# Reviewing a nanobody against a DUF6883 domain protein

The target is a DUF6883 domain-containing protein from Cytophagales: MLRIDGKVIIESRKITEYLLIWKAESDKSAFLQRLGYSLDNWQELEADIRYIIAEGSAIYSRPAPFGGDLYQVKGTLRNFGVITVWLYLAEPTSWRFVTLFPQKS

The starting binder is a 119-residue nanobody: EVQLVESGGGLVQPGRSLTLSCAASGFTISDYVMGWYRQAPGKQRELVAAINSKGTNYADSVKGRFTISRDNAKNSIYLQMNSLRPEDTALYYCARFFDIEDFSDADVWGQGTQVTVSS

Structure prediction before any mutation:
Amino acid sequence: MLRIDGKVIIESRKITEYLLIWKAESDKSAFLQRLGYSLDNWQELEADIRYIIAEGSAIYSRPAPFGGDLYQVKGTLRNFGVITVWLYLAEPTSWRFVTLFPQKS
Amino acid sequence: EVQLVESGGGLVQPGRSLTLSCAASGFTISDYVMGWYRQAPGKQRELVAAINSKGTNYADSVKGRFTISRDNAKNSIYLQMNSLRPEDTALYYCARFFDIEDFSDADVWGQGTQVTVSS
């Protein structure tokens, strides 16, 4: 279990141009729209993702292909289970949001 | 209108070389991770090579034989494929990833170019 510290980076483009935009493959937007997120309230999604890493525990996943390490942090969006993926860099310590997906069970 | 258009595929004998090209339009390739995937009949699509501002990444099966490169002036990426083997036969796709570190979530795909390696 890794304590979350350092800078947390969630690029606004990741939300407005990736998460909330429909794609033919690995689409996140339909899932997020059913939870009530849209381009009109995208800041709420950013805040909810930021809450997940602030309150969660990071579980190591794998080395990142271009340096650093990938970690998963479980949480909820509007009462629905999700897994968020973060890039960890140690020097200086930072956590950068990569993606998320539904936690199915 | 974001597009990726692959070219350069064909039928070649084992041991020969090919260069695949992917021309991008509607965005600037240097702002993204760009990559090549392939899919053989009956198999899952697999990442072959990827490139961003920090470097390159290759599948183990192609290391030492394939080289990905980028030409920002032509807004294009390339895959140099040397020492081709029959198991390299596949439909090769160019892909754009939004994030510089996540290869699981390509958001733009080309239509593919066929590479067939057969004697």

The target site includes a helical patch with Arg13, Lys14, Glu17 and Tyr18, strands bearing both basic and hydrophobic side chains, a polar loop around Glu25, and a nonpolar loop segment at Pro65 and Phe66. Initially, binder Val33, Asn52, Asn57 and Phe103 gather around target Phe66, binder Phe98 rests on the helical patch, and framework Arg45 forms a salt bridge with target Glu25.

Numbering runs sequentially along each chain, without an antibody scheme. All structures and binding effects here are computed, not measured.

## 1. Ile100 to Tyr

With Ile100 changed to Tyr in CDR3, the binder is predicted to bind about as strongly as the starting design, which is retained. Isoleucine only grazes target Phe66, and tyrosine only grazes target Arg96. The backbone of binder Ser104 gains a hydrogen bond to target Ser26, to no evident benefit.

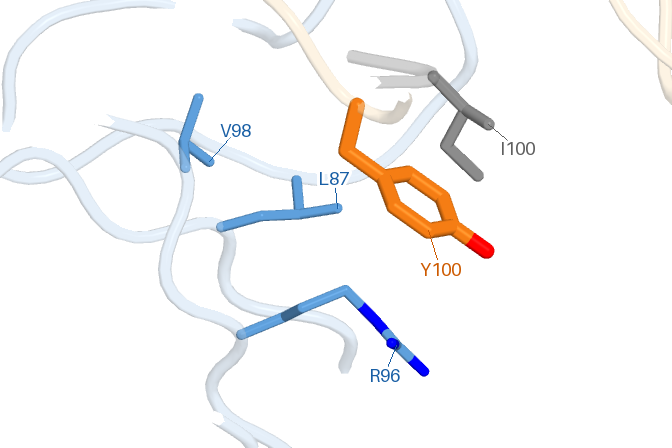
Ile100 to Tyr, with the old side chain gray, the new one orange, and target Leu87, Arg96 and Val98 blue. Here and below, any dashes link polar atoms that lie close in one sampled model; the discussion ignores those that don't recur across predictions.

## 2. Asn52 to Tyr and Asp99 to Asn

Asn52 to Tyr in CDR2 and Asp99 to Asn in CDR3 make the binder stickier in the prediction, and both are carried forward. Position 52 still lies against target Phe66, now with an aromatic ring. Asn99 keeps the contact with target Val98, adds hydrogen bonds to target Lys14 and Tyr18, and leans on the latter.

Binder Glu101 also gains a salt bridge to target Lys14 and settles against target Arg96 and Val98, while binder Asn57 eases off Phe66. Either mutation could account for the improvement.

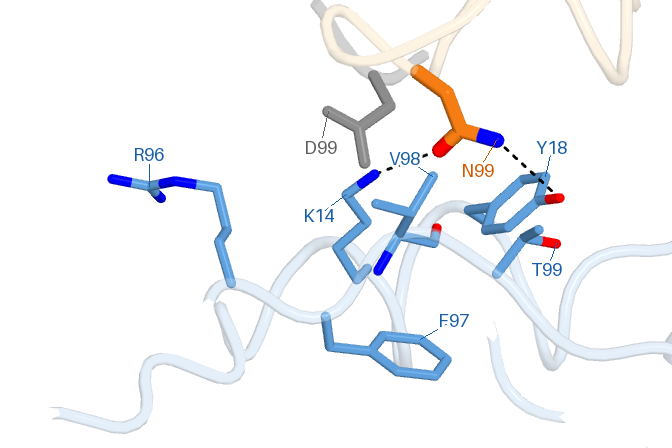
Asp99 to Asn, with target Lys14, Tyr18, Arg96 and Val98.

## 3. Asn57 to Phe and Phe98 to Asn

The computed verdict on Asn57 to Phe in CDR2 with Phe98 to Asn in CDR3 is strongly detrimental, and the pair is dropped. The variant cannot be placed reliably on the target. Beforehand, Asn57 only brushes target Pro65 and Phe66, whereas Phe98 spans the helical patch. Losing that ring is a plausible cause, though added bulk at 57 may contribute.

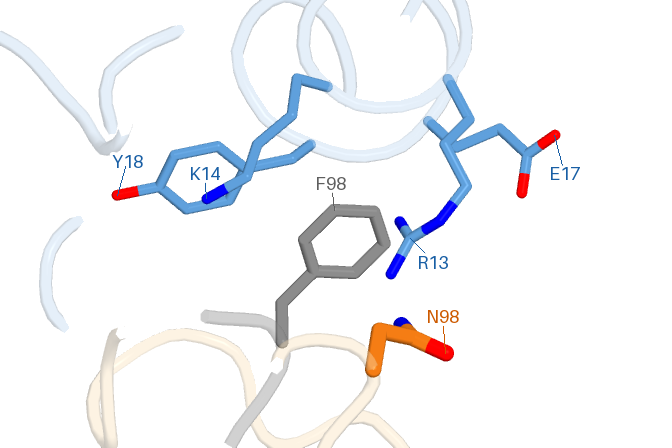
Phe98 to Asn, with target Arg13, Lys14, Glu17 and Tyr18.

## 4. Tyr52 to Leu and Asn99 to Leu

The variant with Tyr52 to Leu and Asn99 to Leu is expected to bind far less tightly than the best design so far, and is set aside. No trustworthy binding arrangement emerges. Leucine can neither offer target Phe66 an aromatic partner nor reproduce the side-chain hydrogen bonding of Asn99, and either loss could matter.

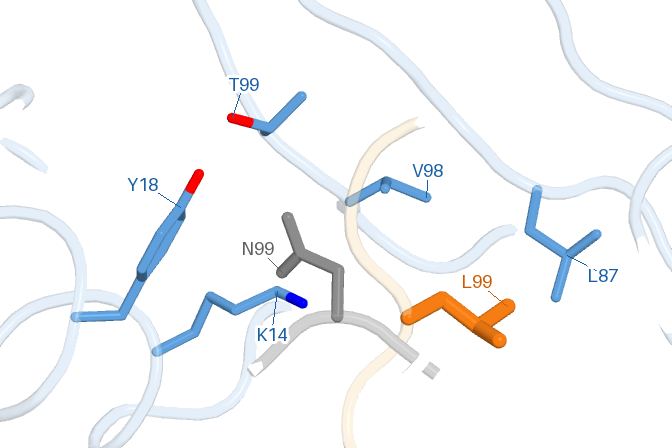
Asn99 to Leu, with target Lys14, Tyr18 and Val98.

## 5. Ile100 to Tyr

Ile100 to Tyr, now made alongside Tyr52 and Asn99, boosts predicted binding and is kept. Where isoleucine skims target Phe66, tyrosine packs against it and hydrogen bonds to target Arg96. The same mutation is neutral in trial 1, which suggests that the intervening changes position the loop to use both the ring and its hydroxyl.

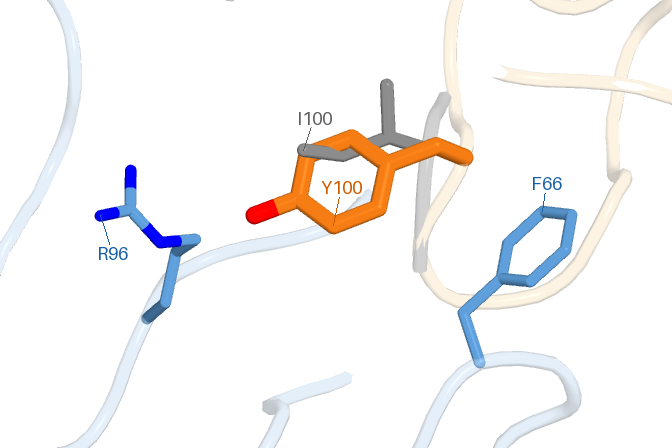
Ile100 to Tyr, with target Phe66 and Arg96.

## 6. Phe103 to Leu

Judged against the best design so far, Phe103 to Leu in CDR3 gives a firmer modelled hold, and it is adopted. Both side chains sit against target Pro65 and Phe66. Binder Asp102, however, gains a salt bridge with target Arg62 and leaves target Val98, while binder Asp105 stops packing against target Tyr18. The smaller leucine may let the loop settle differently while still covering the nonpolar pair.

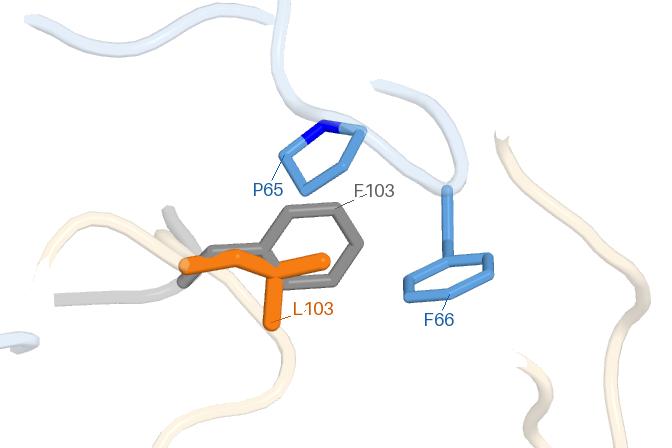
Phe103 to Leu, with target Pro65 and Phe66.

## 7. Asn57 to Ser

Carrying Asn57 to Ser, the binder roughly matches the best design so far in predicted strength, so Asn57 stays. By now the asparagine hydrogen bonds to the backbone of target Pro65 and touches both Pro65 and Phe66. Serine keeps only the Phe66 contact, implying that the others add little net benefit here.

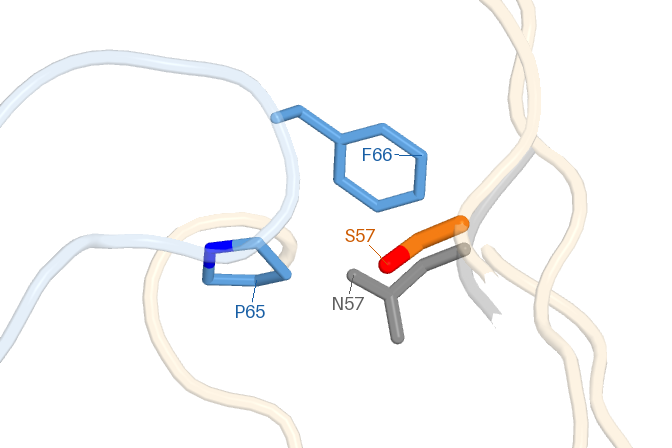
Asn57 to Ser, with target Pro65 and Phe66.

## 8. Asp105 to Glu and Ala106 to Val

Asp105 to Glu and Ala106 to Val, both in CDR3, render the binder stickier by computation, and both are retained. Asp105 pairs with target Lys23. Glu105 instead forms a salt bridge with target Lys28, hydrogen bonds to Tyr18 and rests on Ser26. Position 106 hardly reaches target Lys23 with either residue. Glutamate's extra reach is the likelier explanation, although neither mutation is tested alone.

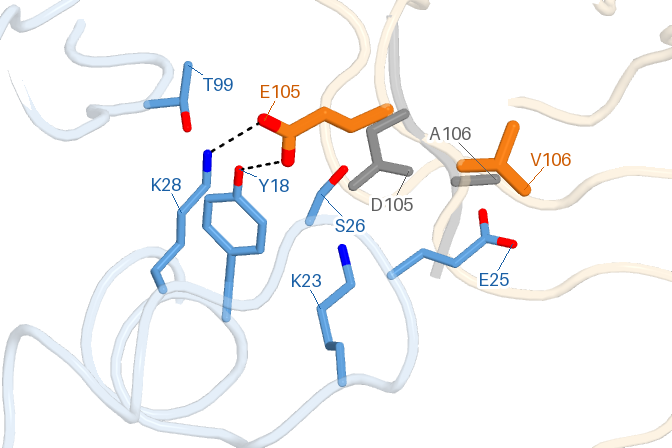
Asp105 to Glu and Ala106 to Val, with target Tyr18, Lys23, Ser26 and Lys28.

## 9. Leu103 to Val

For Leu103 to Val, the predicted effect is severely detrimental, and leucine stays. Valine still meets target Pro65 but loses Phe66. Binder Asn57 also comes off Phe66, and binder Phe98 off target Lys14. Since phenylalanine and leucine both cover the nonpolar pair, the beta-branched valine is probably too short.

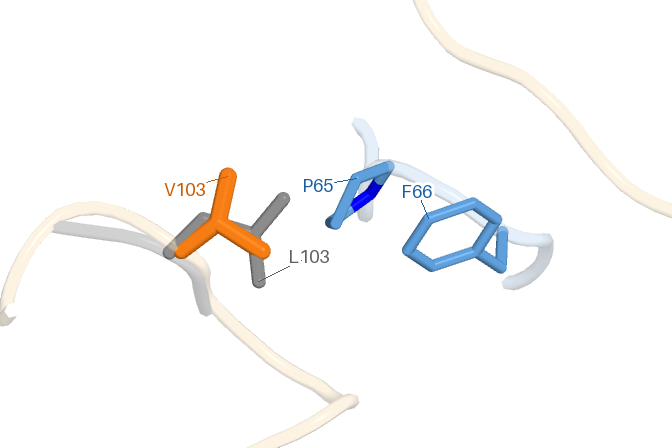
Leu103 to Val, with target Pro65 and Phe66.

## 10. Tyr52 to Lys

The Tyr52 to Lys variant is predicted to bind much less tightly than the best design so far, and is discarded. Lysine still lies against target Phe66, but binder Tyr100 loses its hydrogen bond and packing with target Arg96. A flexible, charged chain seems a poor substitute for a ring here, even when the contact survives.

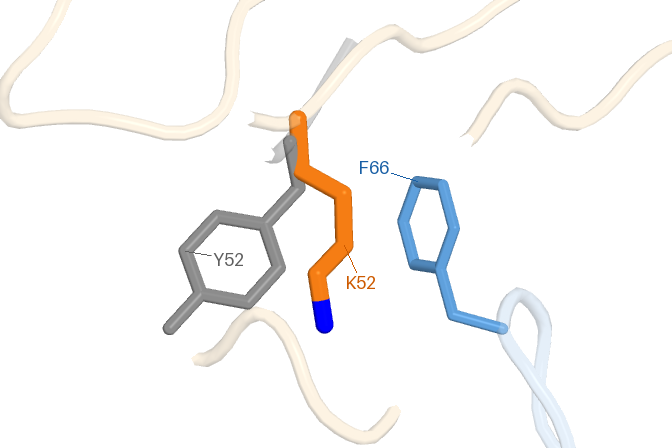
Tyr52 to Lys, with target Phe66.

## 11. Glu101 to Ile and Asp102 to Met

Together, Glu101 to Ile and Asp102 to Met in CDR3 sharply reduce computed binding, and neither is kept. The salt bridges to target Lys14 and Arg62 disappear. Ile101 nestles among target Pro65, Leu70, Leu87 and Val98, while Met102 finds no stable partner.

Elsewhere, binder Tyr32 and Ala50 gain contacts, but binder Arg45 loses target Glu25 and binder Asn57 loses target Pro65. Hydrophobic contact apparently cannot replace the charge pairs, even though the change removes an acid from beside target Glu11.

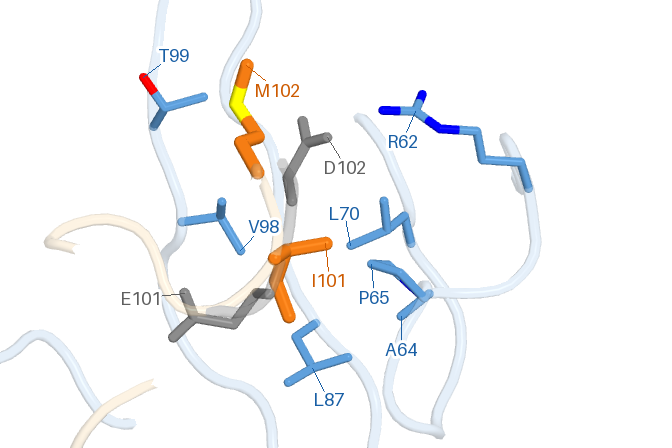
Glu101 to Ile and Asp102 to Met, with target Arg62, Pro65, Leu70, Leu87 and Val98.

## 12. Ala50 to Ser, Phe98 to Glu and Asp102 to Gly

With Ala50 to Ser in CDR2, Phe98 to Glu and Asp102 to Gly, the modelled hold is far looser than that of the best design so far, which stands. The binder docks differently. Ser50 hydrogen bonds to the backbone of target Phe66, a residue alanine scarcely reaches. Glu98 trades broad helical coverage for salt bridges to target Lys14 and Arg96, and Gly102 offers target Arg62 only a backbone hydrogen bond. The new polar contacts seem not to repay the lost ring and Asp102 salt bridge.

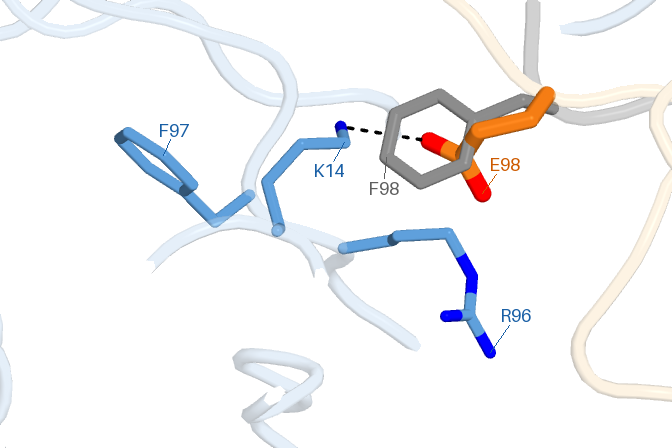
Phe98 to Glu, with the old binder laid onto the new pose beside target Lys14, Arg96 and Phe97.

## 13. Val33 to Thr, Gly55 to Ser and Asn57 to His

Carrying Val33 to Thr in CDR1 with Gly55 to Ser and Asn57 to His in CDR2, the binder forms a stronger predicted interaction, and all three go forward. Thr33 touches target Phe66 as valine does, while Ser55 turns a marginal contact with that ring into packing. His57 preserves asparagine's contacts, including the hydrogen bond to the backbone of target Pro65. Binder Tyr100 also renews its packing against Phe66. A fuller enclosure of that ring may explain the gain, but no single mutation can be credited.

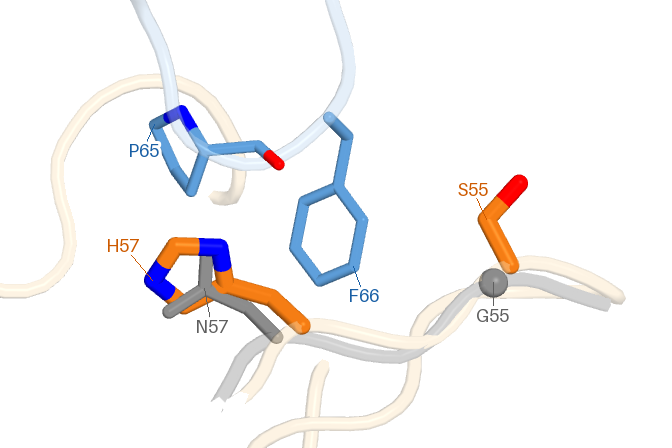
Asn57 to His and Gly55 to Ser, with target Pro65 and Phe66.

## 14. Phe98 to Pro and Tyr100 to Arg

Phe98 to Pro and Tyr100 to Arg leave the binder less sticky in the prediction, and are not kept. Of the target's helical patch, proline reaches only Tyr18. Arg100 gives up tyrosine's contacts with target Phe66 and Arg96 and puts a like charge near the latter. Binder Asn99 and Glu105 close in on Tyr18, but binder Glu101 leaves Arg96, and framework Arg45 and Trp109 release target Glu25. Lost packing and repulsion may both contribute.

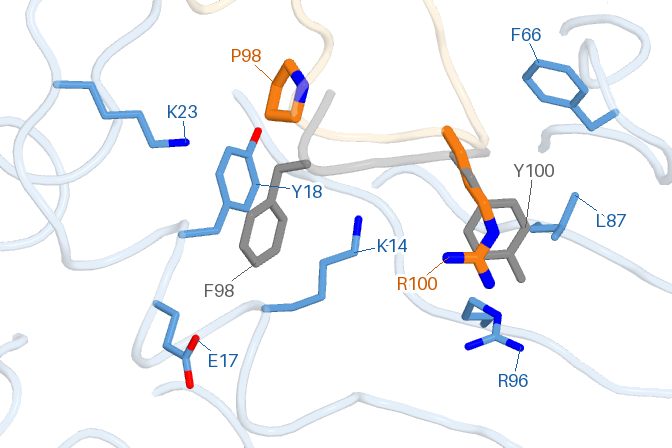
Tyr100 to Arg and Phe98 to Pro, with target Lys14, Glu17, Tyr18, Phe66 and Arg96.

## 15. Ala50 to Phe, Phe98 to Trp and Asn99 to Phe

The computed verdict on Ala50 to Phe, Phe98 to Trp and Asn99 to Phe is heavily detrimental, and the set is dropped. The complex is too uncertain to assign new contacts. All three side chains grow, so crowding is plausible, and phenylalanine cannot supply the hydrogen bond from Asn99 to target Lys14.

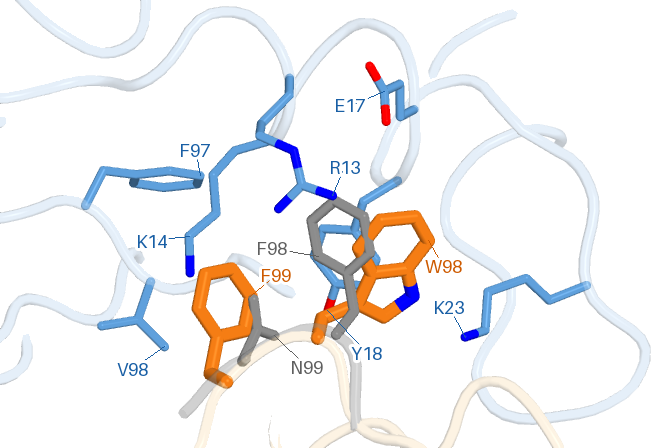
Phe98 to Trp and Asn99 to Phe, laid onto the earlier design's pose beside target Arg13, Lys14, Glu17, Tyr18 and Val98.

## 16. Phe98 to Pro and Tyr100 to Ile

The variant with Phe98 to Pro and Tyr100 to Ile is expected to bind far less tightly than the best design so far, and is rejected. Proline again meets only target Tyr18, while Ile100 loses target Arg96 and merely brushes Pro65 and Phe66. As in trial 14, the framework releases target Glu25 and binder Glu101 leaves Arg96. Binder Glu105 and Asp107 gain packing against target Tyr18 and Lys23, respectively. The contacts do not explain why isoleucine fares worse than arginine.

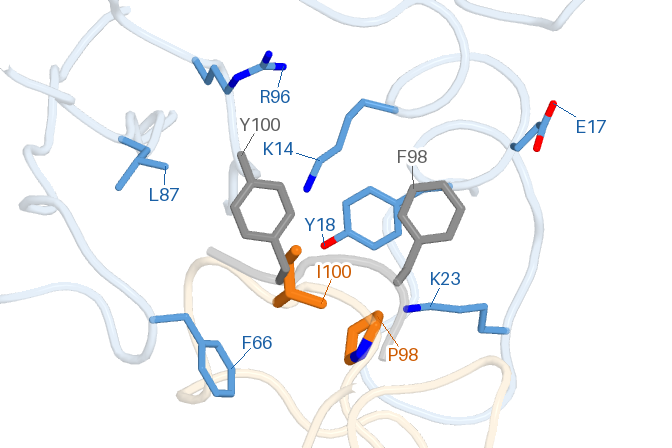
Phe98 to Pro and Tyr100 to Ile, with target Tyr18, Lys23, Phe66 and Arg96.

## 17. Phe98 to Tyr

Phe98 to Tyr leaves predicted binding about where it is, so phenylalanine remains. Tyrosine packs only against target Tyr18. The framework's salt bridge and hydrogen bond to target Glu25 vanish, although binder Trp109 now rests against that residue. A ring of this size may matter more than its exact contacts, and the polar links to Glu25 appear dispensable.

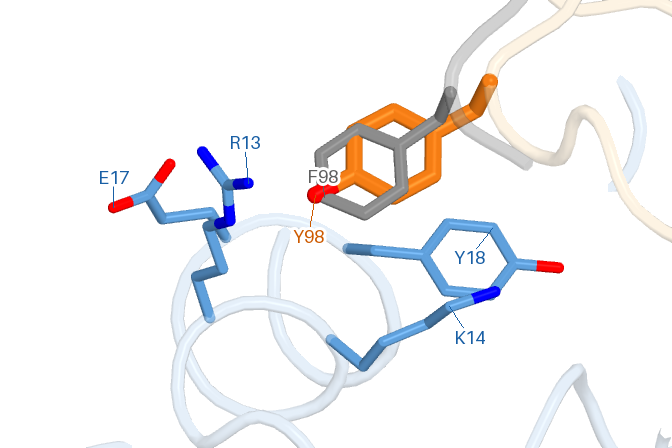
Phe98 to Tyr, with target Arg13, Lys14, Glu17 and Tyr18.

## The best design and what the target wants

The best design comes from trial 13 and is predicted to bind far better than the start. It carries Val33 to Thr, Asn52 to Tyr, Gly55 to Ser, Asn57 to His, Asp99 to Asn, Ile100 to Tyr, Phe103 to Leu, Asp105 to Glu and Ala106 to Val.

Its sequence is: EVQLVESGGGLVQPGRSLTLSCAASGFTISDYTMGWYRQAPGKQRELVAAIYSKSTHYADSVKGRFTISRDNAKNSIYLQMNSLRPEDTALYYCARFFNYEDLSEVDVWGQGTQVTVSS

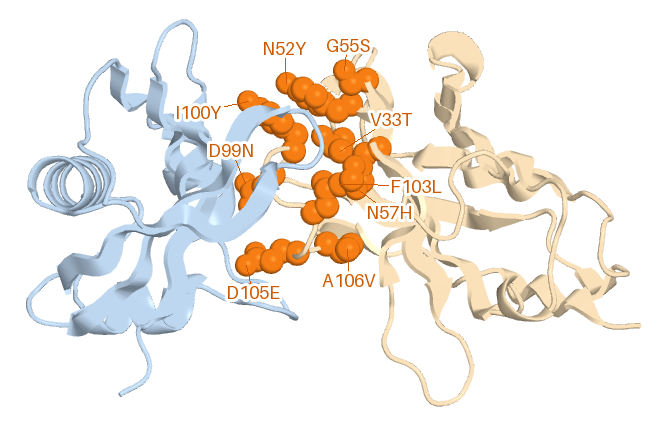
The final complex, with the target pale blue, the binder pale orange and the side chains that differ from the start as orange spheres.

The predictions favor enclosing target Pro65 and Phe66 with an aromatic residue at binder position 52 and leucine at 103, supported by Thr33, Ser55 and the more tolerant position 57. With Tyr52 and Asn99 present, binder Tyr100 usefully links target Phe66 and Arg96. Against the helical patch, they favor phenylalanine or tyrosine at binder position 98 and a neutral hydrogen-bonding side chain at 99. They also favor binder Glu101, Asp102 and Glu105, paired with target Lys14, Arg62 and Lys28, respectively.

The clearest changes to avoid are lysine at binder position 52 and valine at 103, each tested alone. On the less direct evidence of combined mutations, the predictions also disfavor removing the rings at 98 and 100, replacing the acids at 101 and 102 with hydrophobic residues, and enlarging 50, 98 and 99 together.